# Editing a minibinder against a Mycolicibacterium sensor domain-containing protein

A tyrosine stood out on the strands of the target site, where three binder phenylalanines gathered around it. The target was a sensor domain-containing protein from Mycolicibacterium, and the binder was a 64-residue minibinder.

Target sequence: MLSPEQINAAMAAGGMAVSGTDSHMSDDSGTMAPRECLAVDGAAQAPVYADSGFTDEQEMTLSEPDVIAHYAKQAVVRFVDADQAKAFYDASVRQWPACKRYTHTQTGTNWEAGPISTDGGVLSLITTQTNAQAGGWACGRALSANNNIVVDVNTCSAKPADSAVNIVKQISARIDAPPIVS

Starting design: VEARPVFQSDKFLFVQLASGIIVRIDAPPDYFPGIIELLRANPEVSTPKEAKRLVKKWLREKEQ

Computed backbone of the complex, before any changes:
């Protein structure tokens, strides 16, 4: 997990604070359509991971406490071994491109999914709200597998840029780092 | 001009007020359409504190 200071730096923000933490996944499948876009719409979605073999999950969300400009979700998902984590990553690379457009159903916001990238072993794309307010709203999605850990990140703002990818890279570097003590 | 949704999850809504600022509202998703209509009916509500107070009052009335 990155600190609020690190998340603010990655998003070019100054006021983001922790808005929630959890050790179980959320489920947005009842608030968006179609279902094949669930993995693209949000990080660490329970139906997406249900048959994956994961054993544990930790997540943290961040946003400004008053006037909103940014949102971030960082999640770390543990698998039994590296092969299962890699299998989830590989399946996601195949699955995410099938999502082209989706809707948040209670609010009627419409979204388009951009092309995927797998540069540097990080699966990513940008989703863009097509009926957004002036200035726009979009989300960066990024996913990686390192050892038996999947890192799953969502960052949203008027211009998320590569912030989700950068956060995944920083978390992944910590997972691969040798222990400081002993 | 008028309040509009920005982003939702199963736990919260980001909504842009008529003033242009975006605020977070914590509520069940079934309430989001009603919350948006409430804020549209009250365009003079222009701060996060005022918006959250108005929505909290409205939610309490719905539970009667």
């Amino acid at each position: 997990m990155l600190s609020p200071e690190q998340i603010n730096a990655a998003m070019a923000a100054g006021g983001m604070a922790v808005s929630g933490t959890d050790s179980h996944m959320s489920d947005d499948s009842g608030t968006m359509a179609p279902r094949e876009c669930l993995a693209v719409d949000g990080a660490a979605q329970a139906p997406v991971y249900a048959d994956s073999g994961f054993t544990d999950e930790q997540e943290m969300t961040l946003s400004e406490p008053d006037v909103i400009a940014h949102y971030a979700k960082q999640a770390v998902v543990r698998f039994v071994d590296a092969d299962q984590a890699k299998a989830f990553y590989d399946a996601s690379v195949r699955q995410w491109p099938a999502c082209k457009r989706y809707t948040h159903t209670q609010t009627g916001t419409n979204w388009e999914a951009g092309p995927i990238s797998t540069d540097g072993g990080v699966l990513s794309l940008i989703t863009t709200q097509t009926n957004a307010q002036a200035g726009g709203w979009a989300c960066g999605r990024a996913l990686s597998a390192n050892n038996n850990i999947v890192v799953d990140v969502n960052t949203c703002s008027a211009k998320p840029a590569d912030s989700a990818v950068n956060i995944v890279k920083q978390i992944s570097a910590r997972i691969d780092a040798p222990p400081i003590v002993s | 001009v008028e309040a509009r949704p920005v982003f939702q999850s199963d736990k919260f809504l980001f909504v842009q007020l008529a003033s242009g600022i975006i605020v977070r509202i914590d509520a069940p998703p079934d309430y989001f359409p009603g919350i948006i209509e409430l804020l549209r009916a009250n365009p003079e509500v222009s701060t996060p504190k005022e918006a959250k107070r108005l929505v909290k009052k409205w939610l309490r009335e719905k539970e009667q």

All structures and binding outcomes here were computed, and none was measured.

## V6G

V6G seemed to hurt predicted binding. On the binder's first strand, Val6 had rested against target Gln133 and Trp137 while its backbone hydrogen-bonded to target Gln129. Glycine kept only glancing contacts, and binder Arg4 and Gln8 each lost a hydrogen bond, although new ones appeared elsewhere. Valine probably both covered the target surface and held the strand extended, neither of which a flexible glycine does well. Val6 stayed.

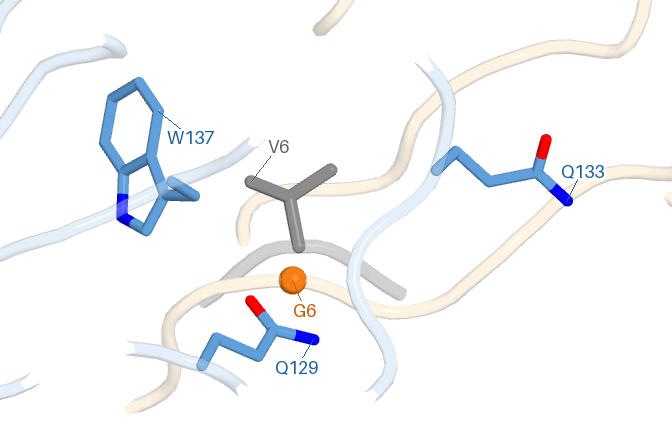
V6G, with the old side chain in gray, the new residue in orange and target Gln129, Gln133 and Trp137 in blue. These views use one predicted model apiece and draw its polar contacts as dashes; the text counts only contacts that most of the models share.

## D10S

Against the starting design, the D10S mutant won on predicted affinity. Binder Asp10, in a loop, had made a backbone hydrogen bond to target Asp28, leaving two negative charges close together. Serine kept that bond, added one from its side chain and packed against Asp28. Trading repulsion for a hydroxyl donor likely explained the gain, and this mutant became the working design.

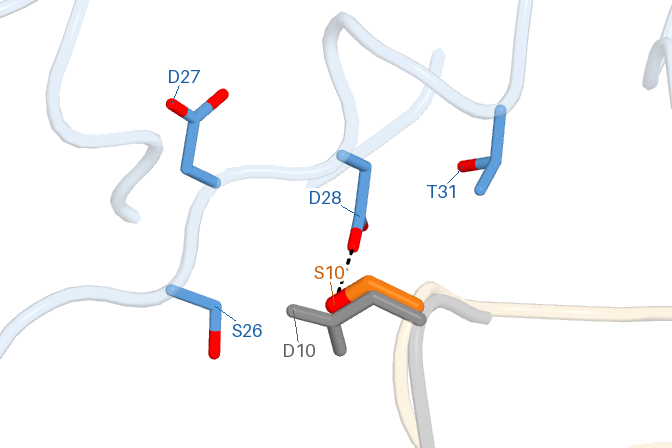
D10S beside target Ser26, Asp27, Asp28 and Thr31.

## Q8L

Modelled binding after Q8L was weaker. Binder Gln8, on the first strand, had hydrogen-bonded to the side chains and backbones of target Gln106 and Thr107. Leucine preserved the packing against target His104 and Thr107 and reached Thr31, but a hydrocarbon cannot replace an amide's hydrogen bonds. Binder Phe32 also lost its contact with Thr107. This polar target loop appeared to need a polar partner, and Gln8 was retained.

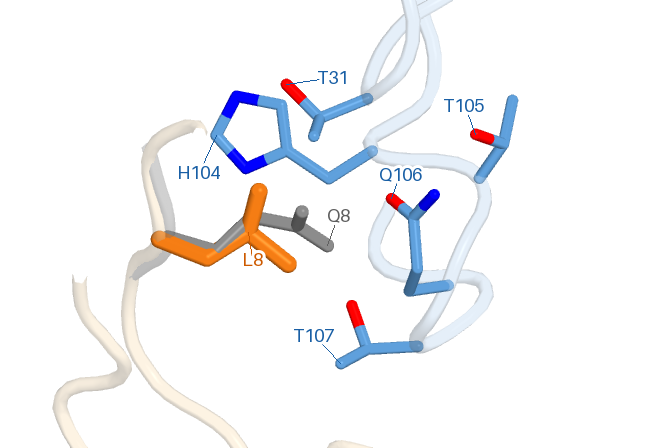
Q8L with target Thr31, His104, Gln106 and Thr107.

## F14M

Basically, F14M pushed computed binding downward. From the binder's second strand, Phe14 had spanned target Ile68, Tyr71 and Trp137. Methionine held the first two and lost the tryptophan. A slim, flexible chain probably covered this largely aromatic patch less well than a flat ring, and the edit was dropped.

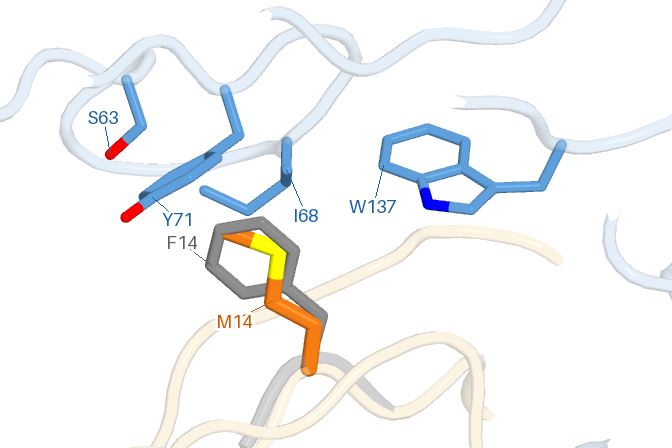
F14M among target Ser63, Ile68, Tyr71 and Trp137.

## F14I

F14I appeared to harm predicted binding. Isoleucine touched only target Ile68, giving up both Tyr71 and Trp137. Its branched shape generally suits a strand, but it has less reach than phenylalanine. Together, the two mutants at this position suggested that hydrophobic character alone was insufficient without the ring's size and shape. Binder Phe14 remained.

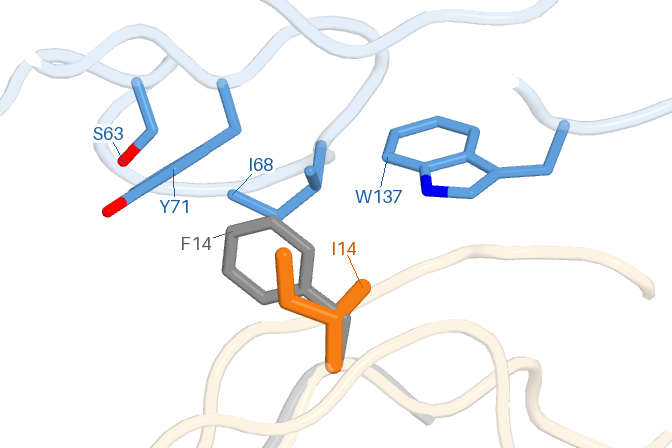
F14I among target Ser63, Ile68, Tyr71 and Trp137.

## S9T

Compared with the working design, the S9T mutant came out ahead on computed affinity. In the loop after the binder's first strand, serine and threonine alike only grazed target Asp28 and Thr31, so the contacts did not explain the gain. S9T joined D10S in the working design.

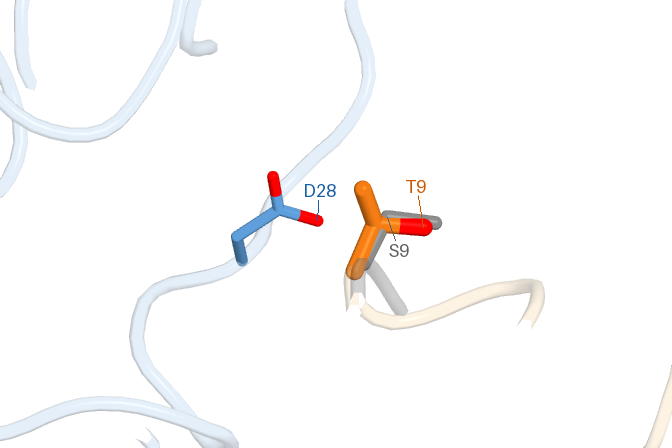
S9T near target Asp28.

## V1G

Predicted binding after V1G was stronger. Neither valine nor glycine made a lasting target contact from the binder's amino terminus, and the interface offered no reason for the difference. The edit was carried forward, making the working design V1G/S9T/D10S.

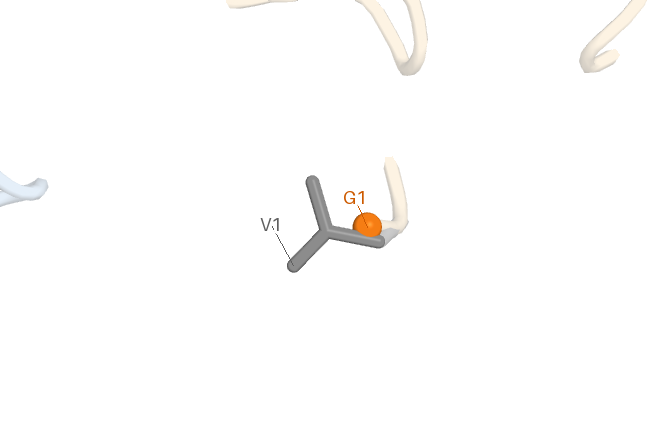
V1G, with no target residue close enough to be drawn.

## I36L

In effect, I36L moved modelled binding nowhere. On the binder's first helix, Ile36 only brushed target Thr107 in the working design. Leucine settled against that threonine, while binder Gln8 lost its hydrogen bond to the backbone of target Gln106. The two changes may have offset each other, and the edit was not adopted.

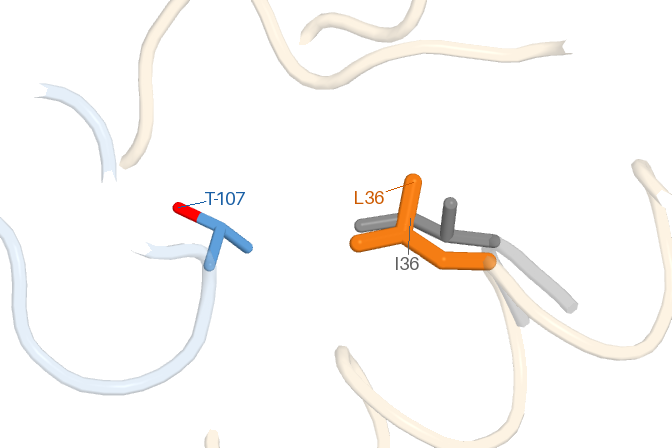
I36L next to target Thr107.

## F32Q

F32Q looked detrimental to predicted binding. Phe32, also on the binder's first helix, had lain across target Gln106 and Thr107, which glutamine hardly reached. Binder Gln8 and Ile36 picked up packing on that loop, but binder Phe7 lost touch with target Trp137 and Cys139. The ring may have helped seat the first strand as well as covering the loop. Phe32 was kept.

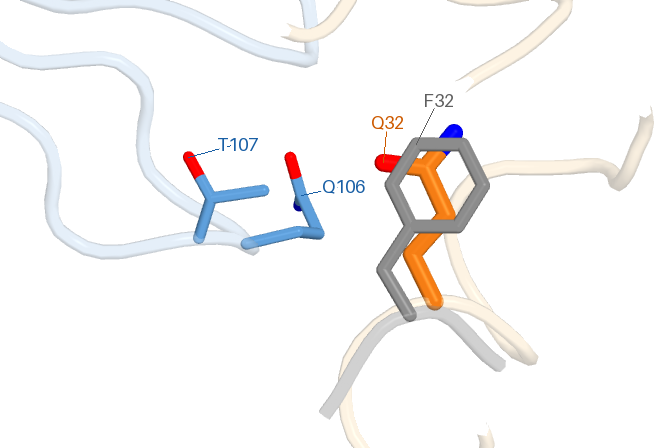
F32Q alongside target Gln106 and Thr107.

## F7R

Against the working design, the F7R mutant lost on predicted affinity. Binder Phe7 had reached from the first strand into a pocket formed by target Tyr71, His104, Trp111, Trp137, Cys139 and Cys156. Arginine retained only Tyr71 and Trp111, adding a hydrogen bond to target Asn154. The backbone bond from binder Val6 to target Gln129 also disappeared. The new polar contact probably could not repay the lost packing and the cost of placing a charge in a mostly nonpolar pocket. The edit was discarded.

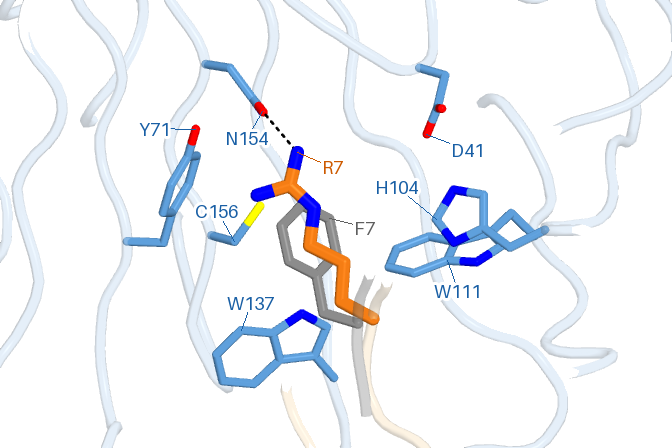
F7R with target Tyr71, His104, Trp111, Trp137, Asn154 and Cys156.

## R4P

Computed binding after R4P was far weaker. Arg4, on the binder's first strand, had hydrogen-bonded to the backbone of target Asn131 and leaned on Gln133. Proline merely skimmed that region. Binder Pro5 gained a backbone bond to target Gln129, but binder Phe7 and Phe32 each lost some packing. Proline has no hydrogen-bond donor and restricts the backbone, so two in a row may have distorted the strand. Arg4 stayed in place.

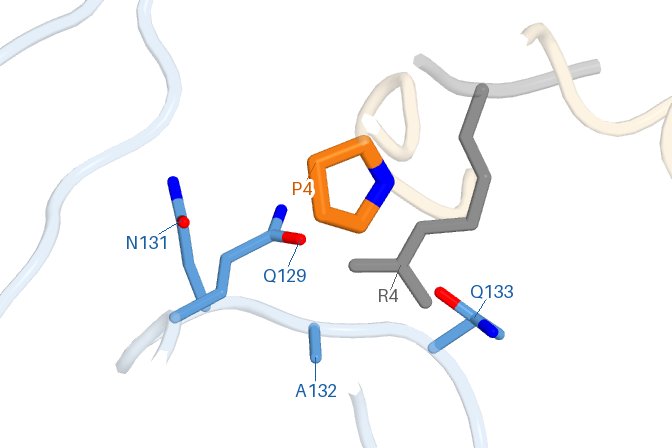
R4P beside target Gln129, Asn131, Ala132 and Gln133.

## T9R

On balance, T9R left predicted binding about where it was. Where the binder's loop threonine had made only faint contacts, arginine formed salt bridges with target Asp28 and Asp41 and hydrogen bonds to Asn154 and the Asp41 backbone. Its charge suited this acidic patch, but the cost of stripping water from the charged groups and ordering a long side chain may have cancelled the benefit. The working design kept Thr9.

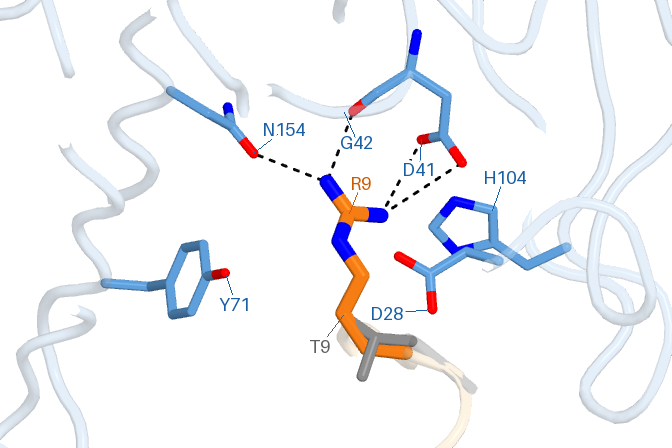
T9R with target Asp28, Asp41, Gly42, Tyr71, His104 and Asn154.

## I22V

I22V seemed not to matter for modelled binding. On the binder's third strand, both residues packed against target Ile68 and shared a backbone-to-backbone hydrogen bond with it. Binder Gln16 gained a hydrogen bond to target Gln133 without evident benefit. Valine has the same strand-friendly branching as isoleucine, and the extra carbon appeared dispensable. Ile22 was left as it was.

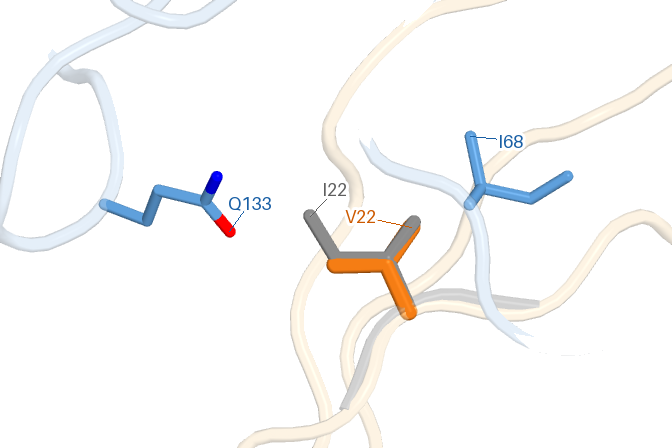
I22V with target Ile68 and Gln133.

## R53K

The R53K mutant roughly tied with the working design on computed affinity. The edit exchanged one positive side chain for another on the binder's second helix, and neither made a steady contact with the target. A neutral result was consistent with such a conservative swap, which was not carried forward.

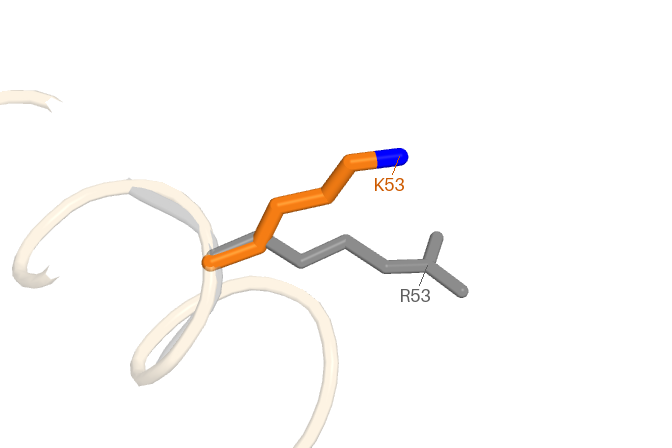
R53K, with no target residue near enough to appear.

## I21M

Predicted binding after I21M was about the same. Isoleucine and methionine each rested against target Val67 from the binder's third strand. This small hydrophobic contact apparently tolerated either a branched or an unbranched chain, and Ile21 was retained.

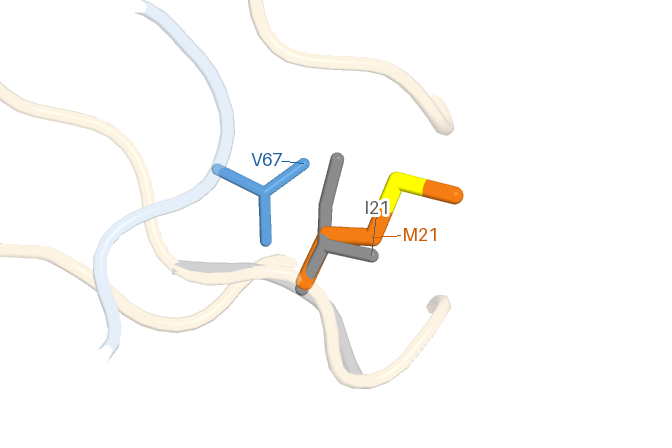
I21M next to target Val67.

## The final design

The best design overall was V1G/S9T/D10S, which was predicted to bind far better than the starting design and had a confidently modelled interface.

Final sequence: GEARPVFQTSKFLFVQLASGIIVRIDAPPDYFPGIIELLRANPEVSTPKEAKRLVKKWLREKEQ

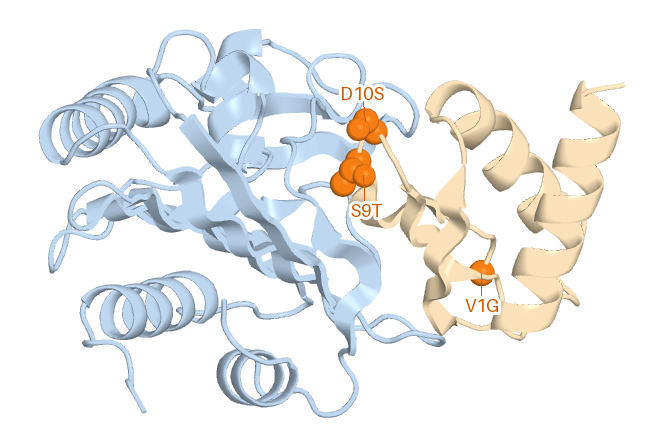
The whole final complex, with the target in pale blue, the binder in pale orange and the side chains that differ from the start as orange spheres.

## What this target wanted from a binder

The predictions favored an intact first strand on the binder, with Arg4 at target Asn131 and Gln133, and Val6 packed against Gln133 and Trp137. Further along, they favored an aromatic ring at binder position 7 for the pocket around target Tyr71 and Trp111, and a hydrogen-bonding amide at position 8 for target Gln106 and Thr107. Two more binder rings supported the interface: Phe14 across target Ile68, Tyr71 and Trp137, and Phe32 over Gln106 and Thr107.

Near target Asp28, a small neutral donor was preferred at binder position 10. Threonine at position 9 and glycine at position 1 also improved predicted binding, for reasons the contacts did not reveal. Binder positions 21, 22 and 36 accepted the similar hydrophobic residues tried, while added salt bridges from position 9 brought no further gain.

The predictions argued against an acidic side chain facing target Asp28, against replacing the rings at binder positions 7, 14 and 32 with nonaromatic side chains, and against a purely hydrophobic residue at position 8. They also disfavored strand-breaking residues at two points on the first strand: glycine at position 6 and, above all, proline at position 4.